The target is a NifB/NifX family molybdenum-iron cluster-binding protein from Parasutterella secunda, possibly a single domain of it. The site consists of two helical stretches and neighbouring loop residues, and the binder is a 120-residue nanobody. All structures and binding effects here are predicted by computation, not measured.

Target: MKIAIPIKNENIYQHFGMAAAFKIYDVVNGQVASTKVEQTNGRGHGAMLDILLAENVNCVICGGIGDGAMQALKQADIKLYAGIDGVADEAVTSLLAGNLQSNLEAACSKHQHAHHGQCQHDNCGQRGDCHCDCGK

Starting binder: QVQLVESGGGLVQAGGSLRLSCAASGSFSRILAMGWYRQAPGKQREVVATSYGRGYTYYADSVKGRFTISRDNDKNTVDLQMNNLKPEDTADYYCRALVRGYNGPVLEYWGQGTQVTVSS

A model of the two together, with the target as the first chain:
């Protein structure tokens, strides 16, 4: 099982499409067997999904995420834990212990605005009213 | 296996338009992404545009507003409408797909490429 987390330093980066790097955890028999950090390398913010799909990621832990990206992850059968804050390694530990819960309601319910502009991560920046950052 | 067949490249004058098309065929459960990359002489291959699931697309900054990607899930095709072409758009254009097979990993497939030349 592969878990991916957008990071800044050791912390979960709160804007999914703006992350410069992902930390990927390879989990075998309920334990982290290895980790690696994949840089986005200026490939553009919309290419985040490309990294996750190409790396065969099964699960994403993130903070804020826009509706378009959420639906694309769902269509790819990637499990999503959104609205998570703190240290990336600790979130993985909590997930493997069965103690991690998404806050999808907070991320999604804050954007009741009827916008065509669902947050495309490369267009949103770091705004609380931006749909791709859903209050994170 | 999956095969990608491209068409629509050629020579065009600056300011002109061109439409590229790519069709996917073969054995697969789902195509997760389809898009276009390009490589100019002496440069690295770069993403132009990619269509992910429903309504989620990515465009490189250099082509935003000029290029439009569209995907037909019934025919498993992806098209790139290129408008207001510039000499710097001259490159080999490659169709690329991320494909989920039956009981396998997501695999990356590439077309053979089609040359686009924009003359001034």
């Amino acid at each position: 099982m592969k878990i991916a987390i957008p990071i800044k330093n050791e912390n979960i980066y709160q804007h999914f499409g703006m992350a410069a790097a992902f930390k990927i955890y390879d989990v075998v028999n309920g334990q982290v067997a290895s980790t690696k950090v994949e840089q986005t390398n200026g490939r553009g913010h919309g290419a985040m999904l490309d990294i996750l799909l190409a790396e065969n990621v099964n699960c994403v832990i993130c903070g804020g995420i826009g509706d378009g990206a959420m639906q694309a992850l769902k269509q790819a059968d990637i499990k999503l834990y959104a609205g998570i804050d703190g240290v990336a390694d600790e979130a993985v530990t909590s997930l493997l212990a069965g103690n991690l819960q998404s806050n999808l309601e907070a991320a999604c319910s804050k954007h009741q605005h009827a916008h065509h502009g669902q947050c495309q991560h490369d267009n949103c920046g770091q705004r609380g009213d931006c749909h791709c950052d859903c209050g994170k | 296996q999956v095969q990608l067949v491209e068409s629509g490249g050629g020579l065009v004058q600056a300011g002109g338009s061109l439409r590229l098309s790519c069709a996917a065929s073969g054995s697969f459960s789902r195509i997760l992404a389809m898009g276009w990359y390009r490589q100019a002489p002496g440069k690295q291959r770069e993403v132009v545009a990619t269509s992910y699931g429903r309504g989620y697309t990515y465009y490189a900054d250099s082509v935003k507003g000029r290029f439009t990607i569209s995907r037909d899930n019934d025919k498993n095709t992806v098209d790139l409408q290129m408008n207001n072409l510039k000499p710097e758009d001259t490159a080999d254009y490659y169709c690329r797909a991320l494909v989920r097979g039956y009981n396998g990993p997501v695999l990356e497939y590439w077309g053979q490429g089609t040359q686009v030349t924009v003359s001034s």

Residues are numbered sequentially along each chain, not by an antibody scheme. Every change is to the binder and is judged against the parent, the best design so far.

## Design 1

Is R30E/Y52H/L98Y an upgrade over the starting binder?

Prediction: No, a large downgrade, with no reliable binding pose. In the parent, R30 in CDR1 hydrogen-bonds to the backbone of target Q75, Y52 in CDR2 lies against target L49, D50 and L53, and L98 in CDR3 also meets target L53. Reversing a charge and resizing two packing residues may be too disruptive.

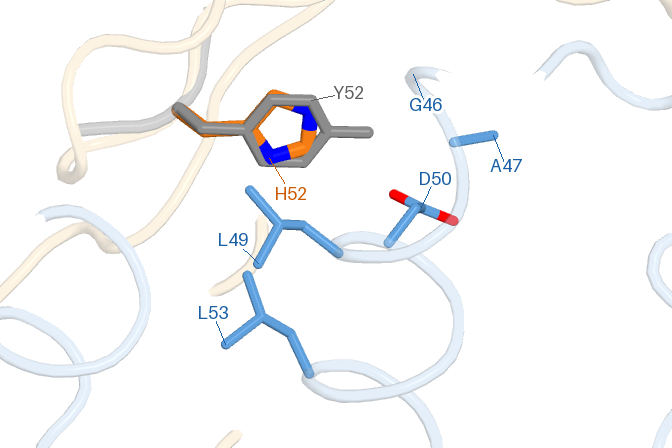
Y52H overlaid on the parent's pose near target L49, D50 and L53, with the old side chain gray, the new one orange and target residues blue. Here and below, any dashes link polar atoms that lie close in one sampled model; the text goes by what most predictions agree on, which may be fewer bonds.

## Design 2

With Y58V/R96N, would the binder hold the target more firmly?

Prediction: No, about as firmly as before. In CDR2, valine gives up Y58's hydrogen bond to the backbone of target R43 but touches target H45 and G46. In CDR3, R96's salt bridge to target D50 disappears, while binder L98 gains contact with D50. Neither polar link seems essential.

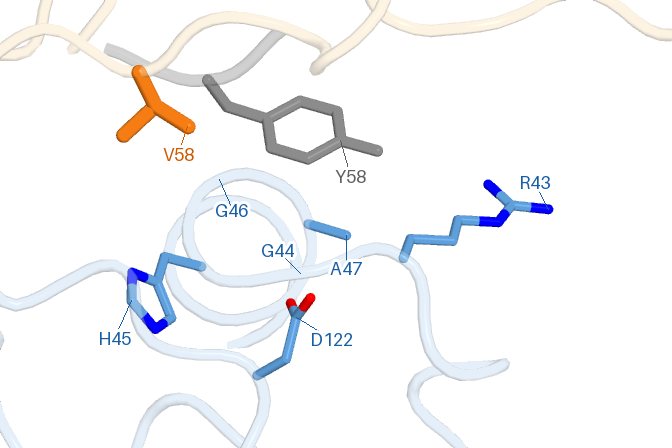
Y58V beside target R43, H45 and G46.

## Design 3

Is binding worse or better with L32I/G53L?

Prediction: Much worse, and the pose becomes uncertain. Binder L32 in CDR1 normally rests on target L53 and A76, while binder G53 in CDR2 only grazes target Q75. Branching nearer the backbone at 32, or added bulk at 53, could spoil a close fit.

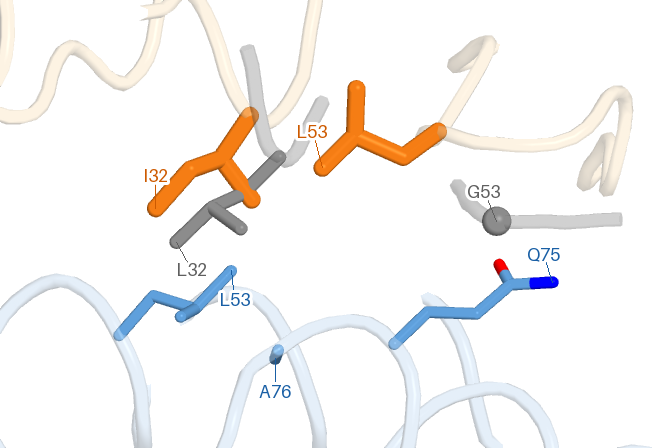
L32I/G53L near target L53, Q75 and A76.

## Design 4

True or false: R30T/P105Q/V106T strengthens binding.

Prediction: False; binding weakens, with no dependable pose. Threonine may be too short to replace R30 at target Q75. In CDR3, P105 brushes target N56, while V106 packs against it and forms a backbone hydrogen bond; a more polar pair may suit that edge less well.

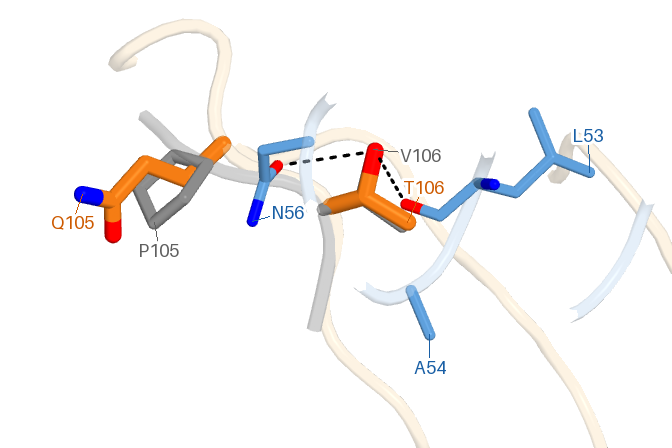
V106T/P105Q near target L53, A54 and N56.

## Design 5

Would Y56M/Y58H be a step backward?

Prediction: No, more like standing still. Binder Y56 in CDR2 covers target L49, G68 and A69; methionine covers H45, L49 and G68, plausibly a comparable nonpolar fit. Binder H58 keeps the contact with target G46 but loses the hydrogen bond to R43.

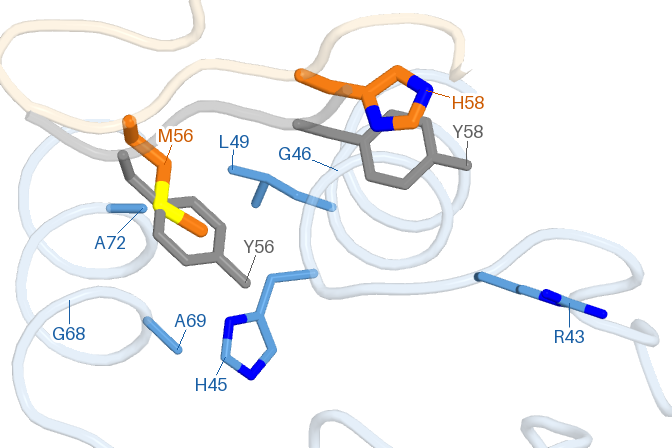
Y56M/Y58H among target H45, G46, L49 and G68.

## Design 6

If you tried L32S/Y52G/R100K, what would you anticipate?

Prediction: A steep decline, leaving no trustworthy pose. Serine and glycine remove most of the two side chains flanking target L53, a likely loss of hydrophobic packing. Lysine may also fail to reproduce the hydrogen bond from R100, in CDR3, to the backbone of target A76.

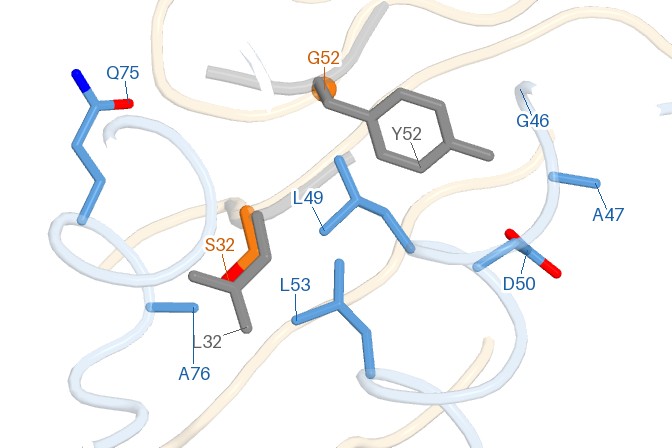
Y52G/L32S overlaid on the parent's pose near target L49, D50, L53 and A76.

## Design 7

Is Y52L/Y56S/R96N an upgrade over the parent?

Prediction: No, a severe downgrade, without a settled pose. R96N was tolerated in design 2, so suspicion falls on losing both tyrosines that cover target L49. Leucine lacks the flat ring and hydroxyl, and serine offers little packing surface.

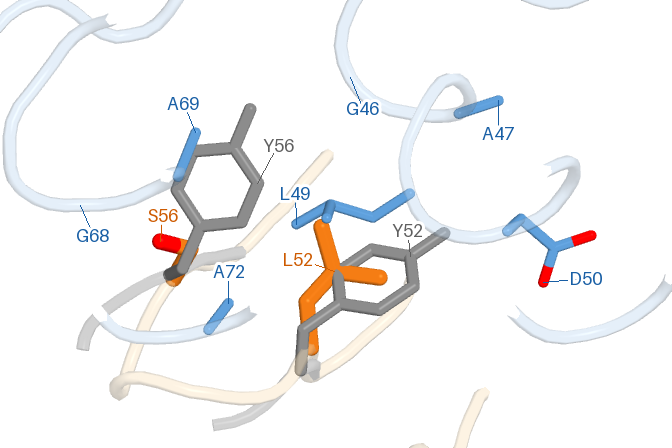
Y52L/Y56S overlaid on the parent's pose near target L49, D50, G68 and A69.

## Design 8

Would Y52D/L98P/P105L give a firmer hold?

Prediction: No, a far weaker one, and no clear pose emerges. Aspartate replaces a ring that lay against target D50, inviting charge repulsion. Exchanging prolines could also reshape CDR3, where L98 met target L53 and P105 skimmed target N56.

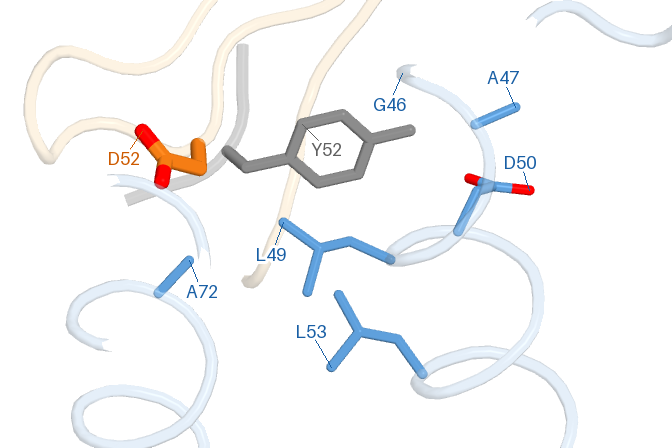
Y52D overlaid on the parent's pose near target L49, D50 and L53.

## Design 9

Does R30K/G55D/Y58V make binding worse or better?

Prediction: Better, and this becomes the parent. Binder K30 keeps the hydrogen bond to target Q75 and adds a salt bridge to D77. Binder V58 still touches target G46 but loses the bond to R43, and position 55 in CDR2 has no lasting contact before or after. The salt bridge is a plausible cause, though not isolated.

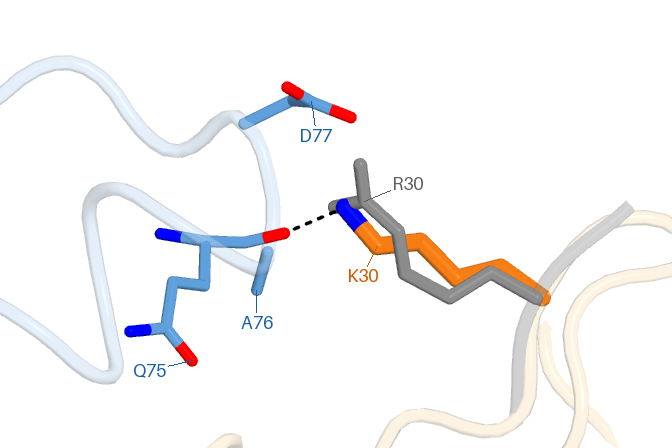
R30K beside target Q75, A76 and D77.

## Design 10

True or false: Y56F/P105E/V106L strengthens binding.

Prediction: False; binding gets much weaker and the pose is in doubt. Binder Y56, now also touching target A72, loses only its hydroxyl. Glutamate brings a charge near target N56, and leucine may crowd the spot where V106 meets target L53 and N56. The contacts do not reveal which matters.

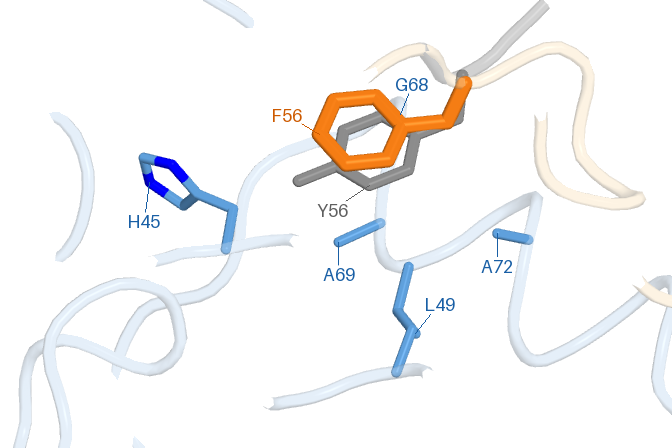
Y56F overlaid on the parent's pose near target L49, G68, A69 and A72.

## Design 11

Would K30Q/Y56S/R100K set the binder back?

Prediction: Yes, binding worsens sharply. Binder Q30 loses both the salt bridge to target D77 and the hydrogen bond to Q75. Binder S56 hydrogen-bonds to target H45 but abandons the packing on L49, G68, A69 and A72. Binder K100 retains the salt bridge that the parent's R100 makes with target D77, but not its bond to A76. These losses probably add up.

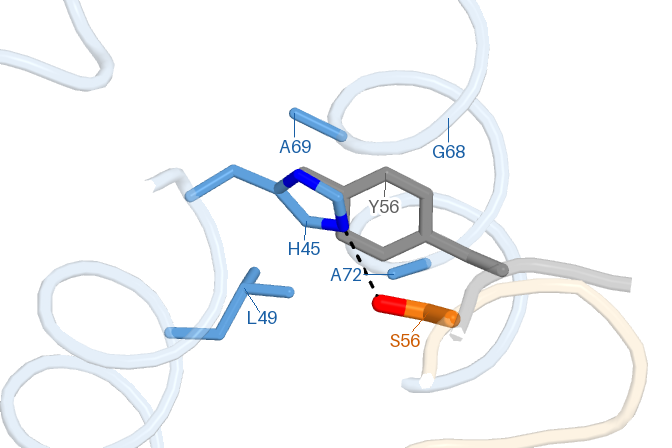
Y56S near target H45, L49, G68, A69 and A72.

## Design 12

What would you expect from V58L/P105L/V106I?

Prediction: A decline. Binder L58 shifts from target G46 to H45. Binder L105 grazes target N56 as proline did, and I106 preserves valine's contacts with target L53 and N56. So little moves that the contacts hardly explain the loss.

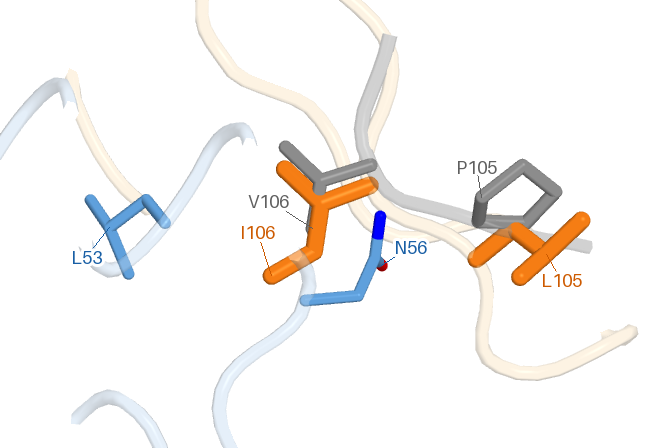
V106I/P105L beside target L53 and N56.

## Design 13

Is Y52G/G53N an upgrade for binding?

Prediction: No, a major downgrade, with no credible pose. In this parent, binder Y52 lies across target G46, L49, D50 and L53, hydrogen-bonding to D50 and the G46 backbone. Glycine removes the side chain behind that network, and asparagine next door, near target Q75, is unlikely to compensate.

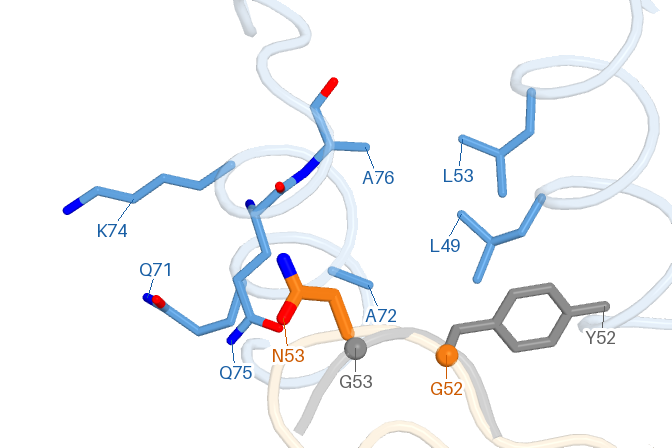
Y52G/G53N overlaid on the parent's pose near target L49, L53, A72 and Q75.

## Design 14

With V58F/L98F, would the binder grip more firmly?

Prediction: Yes, more firmly, so both changes carry forward. Binder F58 touches target G46 as valine did, while F98 extends leucine's contacts with target D50 and L53 to A54. Broad rings probably suit a helix face where glycine and alanine leave room, though neither change is tested alone.

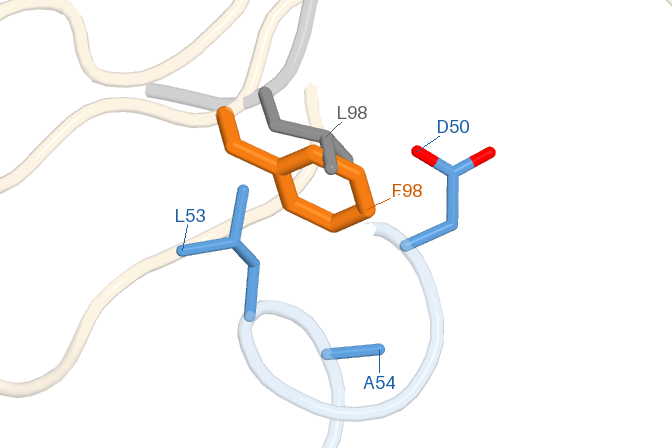
L98F against target D50, L53 and A54.

## Design 15

Is binding worse or better with Y56Q/P105V?

Prediction: Neither; essentially unchanged, so the parent stays. Glutamine gives up binder Y56's contacts with target H45, L49 and A69, including a hydrogen bond to H45, and lies along G68, Q71 and A72. Binder V105 only brushes target N56, while V106 gains packing there. A long side chain at binder position 56 can apparently find alternative contacts.

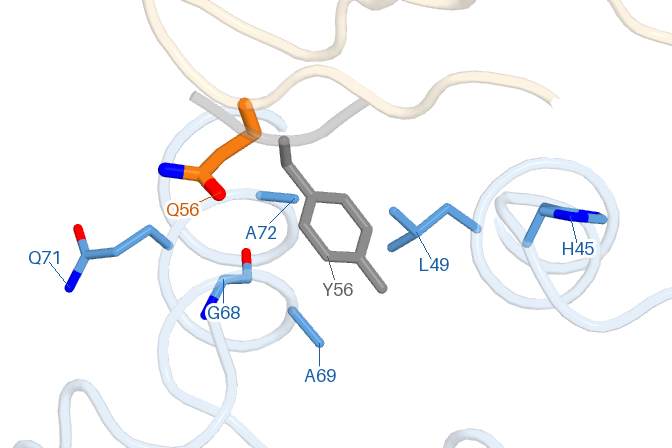
Y56Q near target H45, L49, G68, Q71 and A72.

## Design 16

True or false: Y102L/P105L/L107Y strengthens binding.

Prediction: True, binding improves, making this the parent. CDR3 positions 102 and 107 have no persistent target contact before or after, and 105 still just skims target N56. Binder V106 gains packing on that residue, but also did so in design 15 without an overall benefit. A change in loop shape is possible; the contacts leave the gain unexplained.

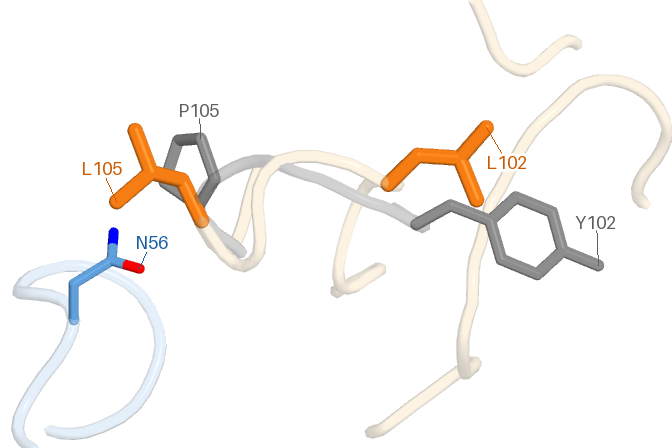
P105L/Y102L with target N56.

## Design 17

Would Y52Q/G53S/Y56M be a step backward?

Prediction: Yes, a long one, and the pose is unresolved. Methionine at binder position 56 was tolerated in design 5, and serine adds little bulk near target Q75. The likeliest cause is that glutamine cannot match binder Y52's combination of ring packing and hydrogen bonds along target G46 to L53.

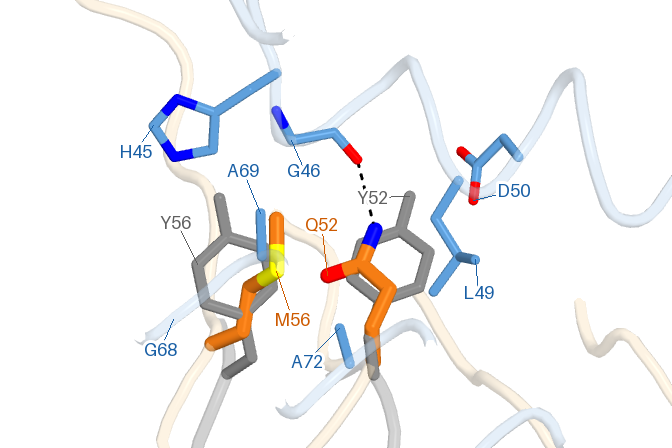
Y52Q/Y56M overlaid on the parent's pose near target G46, L49, D50 and A72.

## Design 18

If you tried I31V/G53S, what would you anticipate?

Prediction: Essentially no change, and the parent stands. CDR1 position 31 makes no stable target contact either way, and binder S53 lightly touches target G68 and A72 as well as Q75. Binder F58 picks up target H45, while binder R54 loses a backbone hydrogen bond to target Q75. This tolerance suggests G53S was not the main problem in design 17.

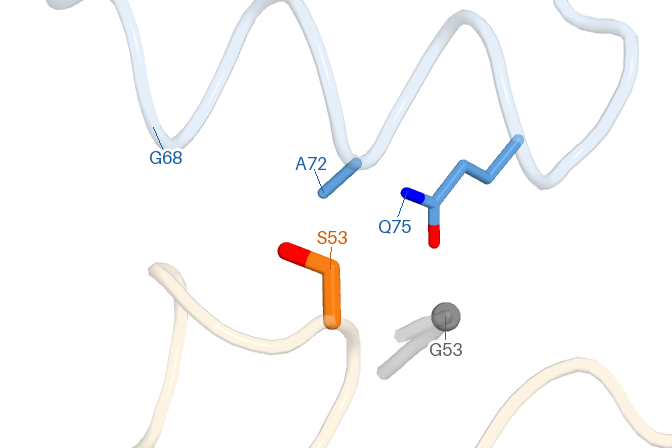
G53S near target G68, A72 and Q75.

## What this target wants

The best overall is design 16, which carries R30K/G55D/Y58F/L98F/Y102L/P105L/L107Y. It has a confidently modelled interface and is predicted to bind far better than the starting binder.

Final binder: QVQLVESGGGLVQAGGSLRLSCAASGSFSKILAMGWYRQAPGKQREVVATSYGRDYTFYADSVKGRFTISRDNDKNTVDLQMNNLKPEDTADYYCRAFVRGLNGLVYEYWGQGTQVTVSS

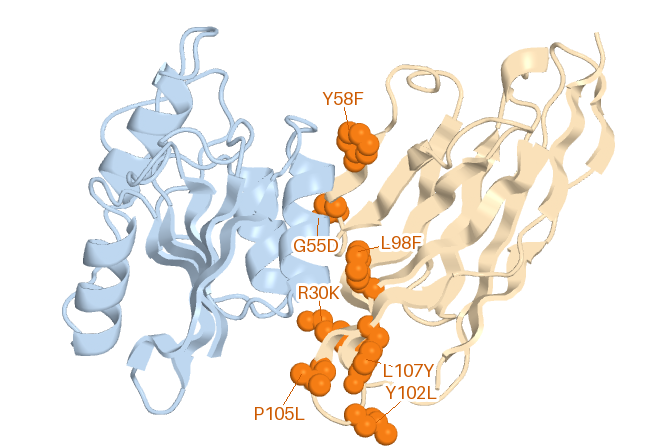
The final complex, with the target pale blue, the binder pale orange and side chains that differ from the start shown as orange spheres.

The predictions favor covering the target's G46 to A54 helix face with aromatic and nonpolar side chains: binder Y52 at the centre, F58 and F98 on either side, and L32 against target L53 and A76. Every design replacing Y52 or L32 fares far worse, although always with other changes present.

They also favor positive binder residues, K30 and R100, which pair with target D77 and hydrogen-bond to the Q75 and A76 backbone. Target D50 takes hydrogen bonds from binder Y52 and framework Y37, plus a seemingly dispensable salt bridge from R96.

Near target G68 to A72, binder position 56 appears to need reach: tyrosine, methionine and glutamine can each serve, whereas serine, and less explicably phenylalanine, occur only in much poorer designs. The models prefer glycine or serine at binder position 53, and valine at 106 against target L53 and N56. They argue against stripping bulk from the central packing, removing the positive charge near target D77, or placing an acid against target D50.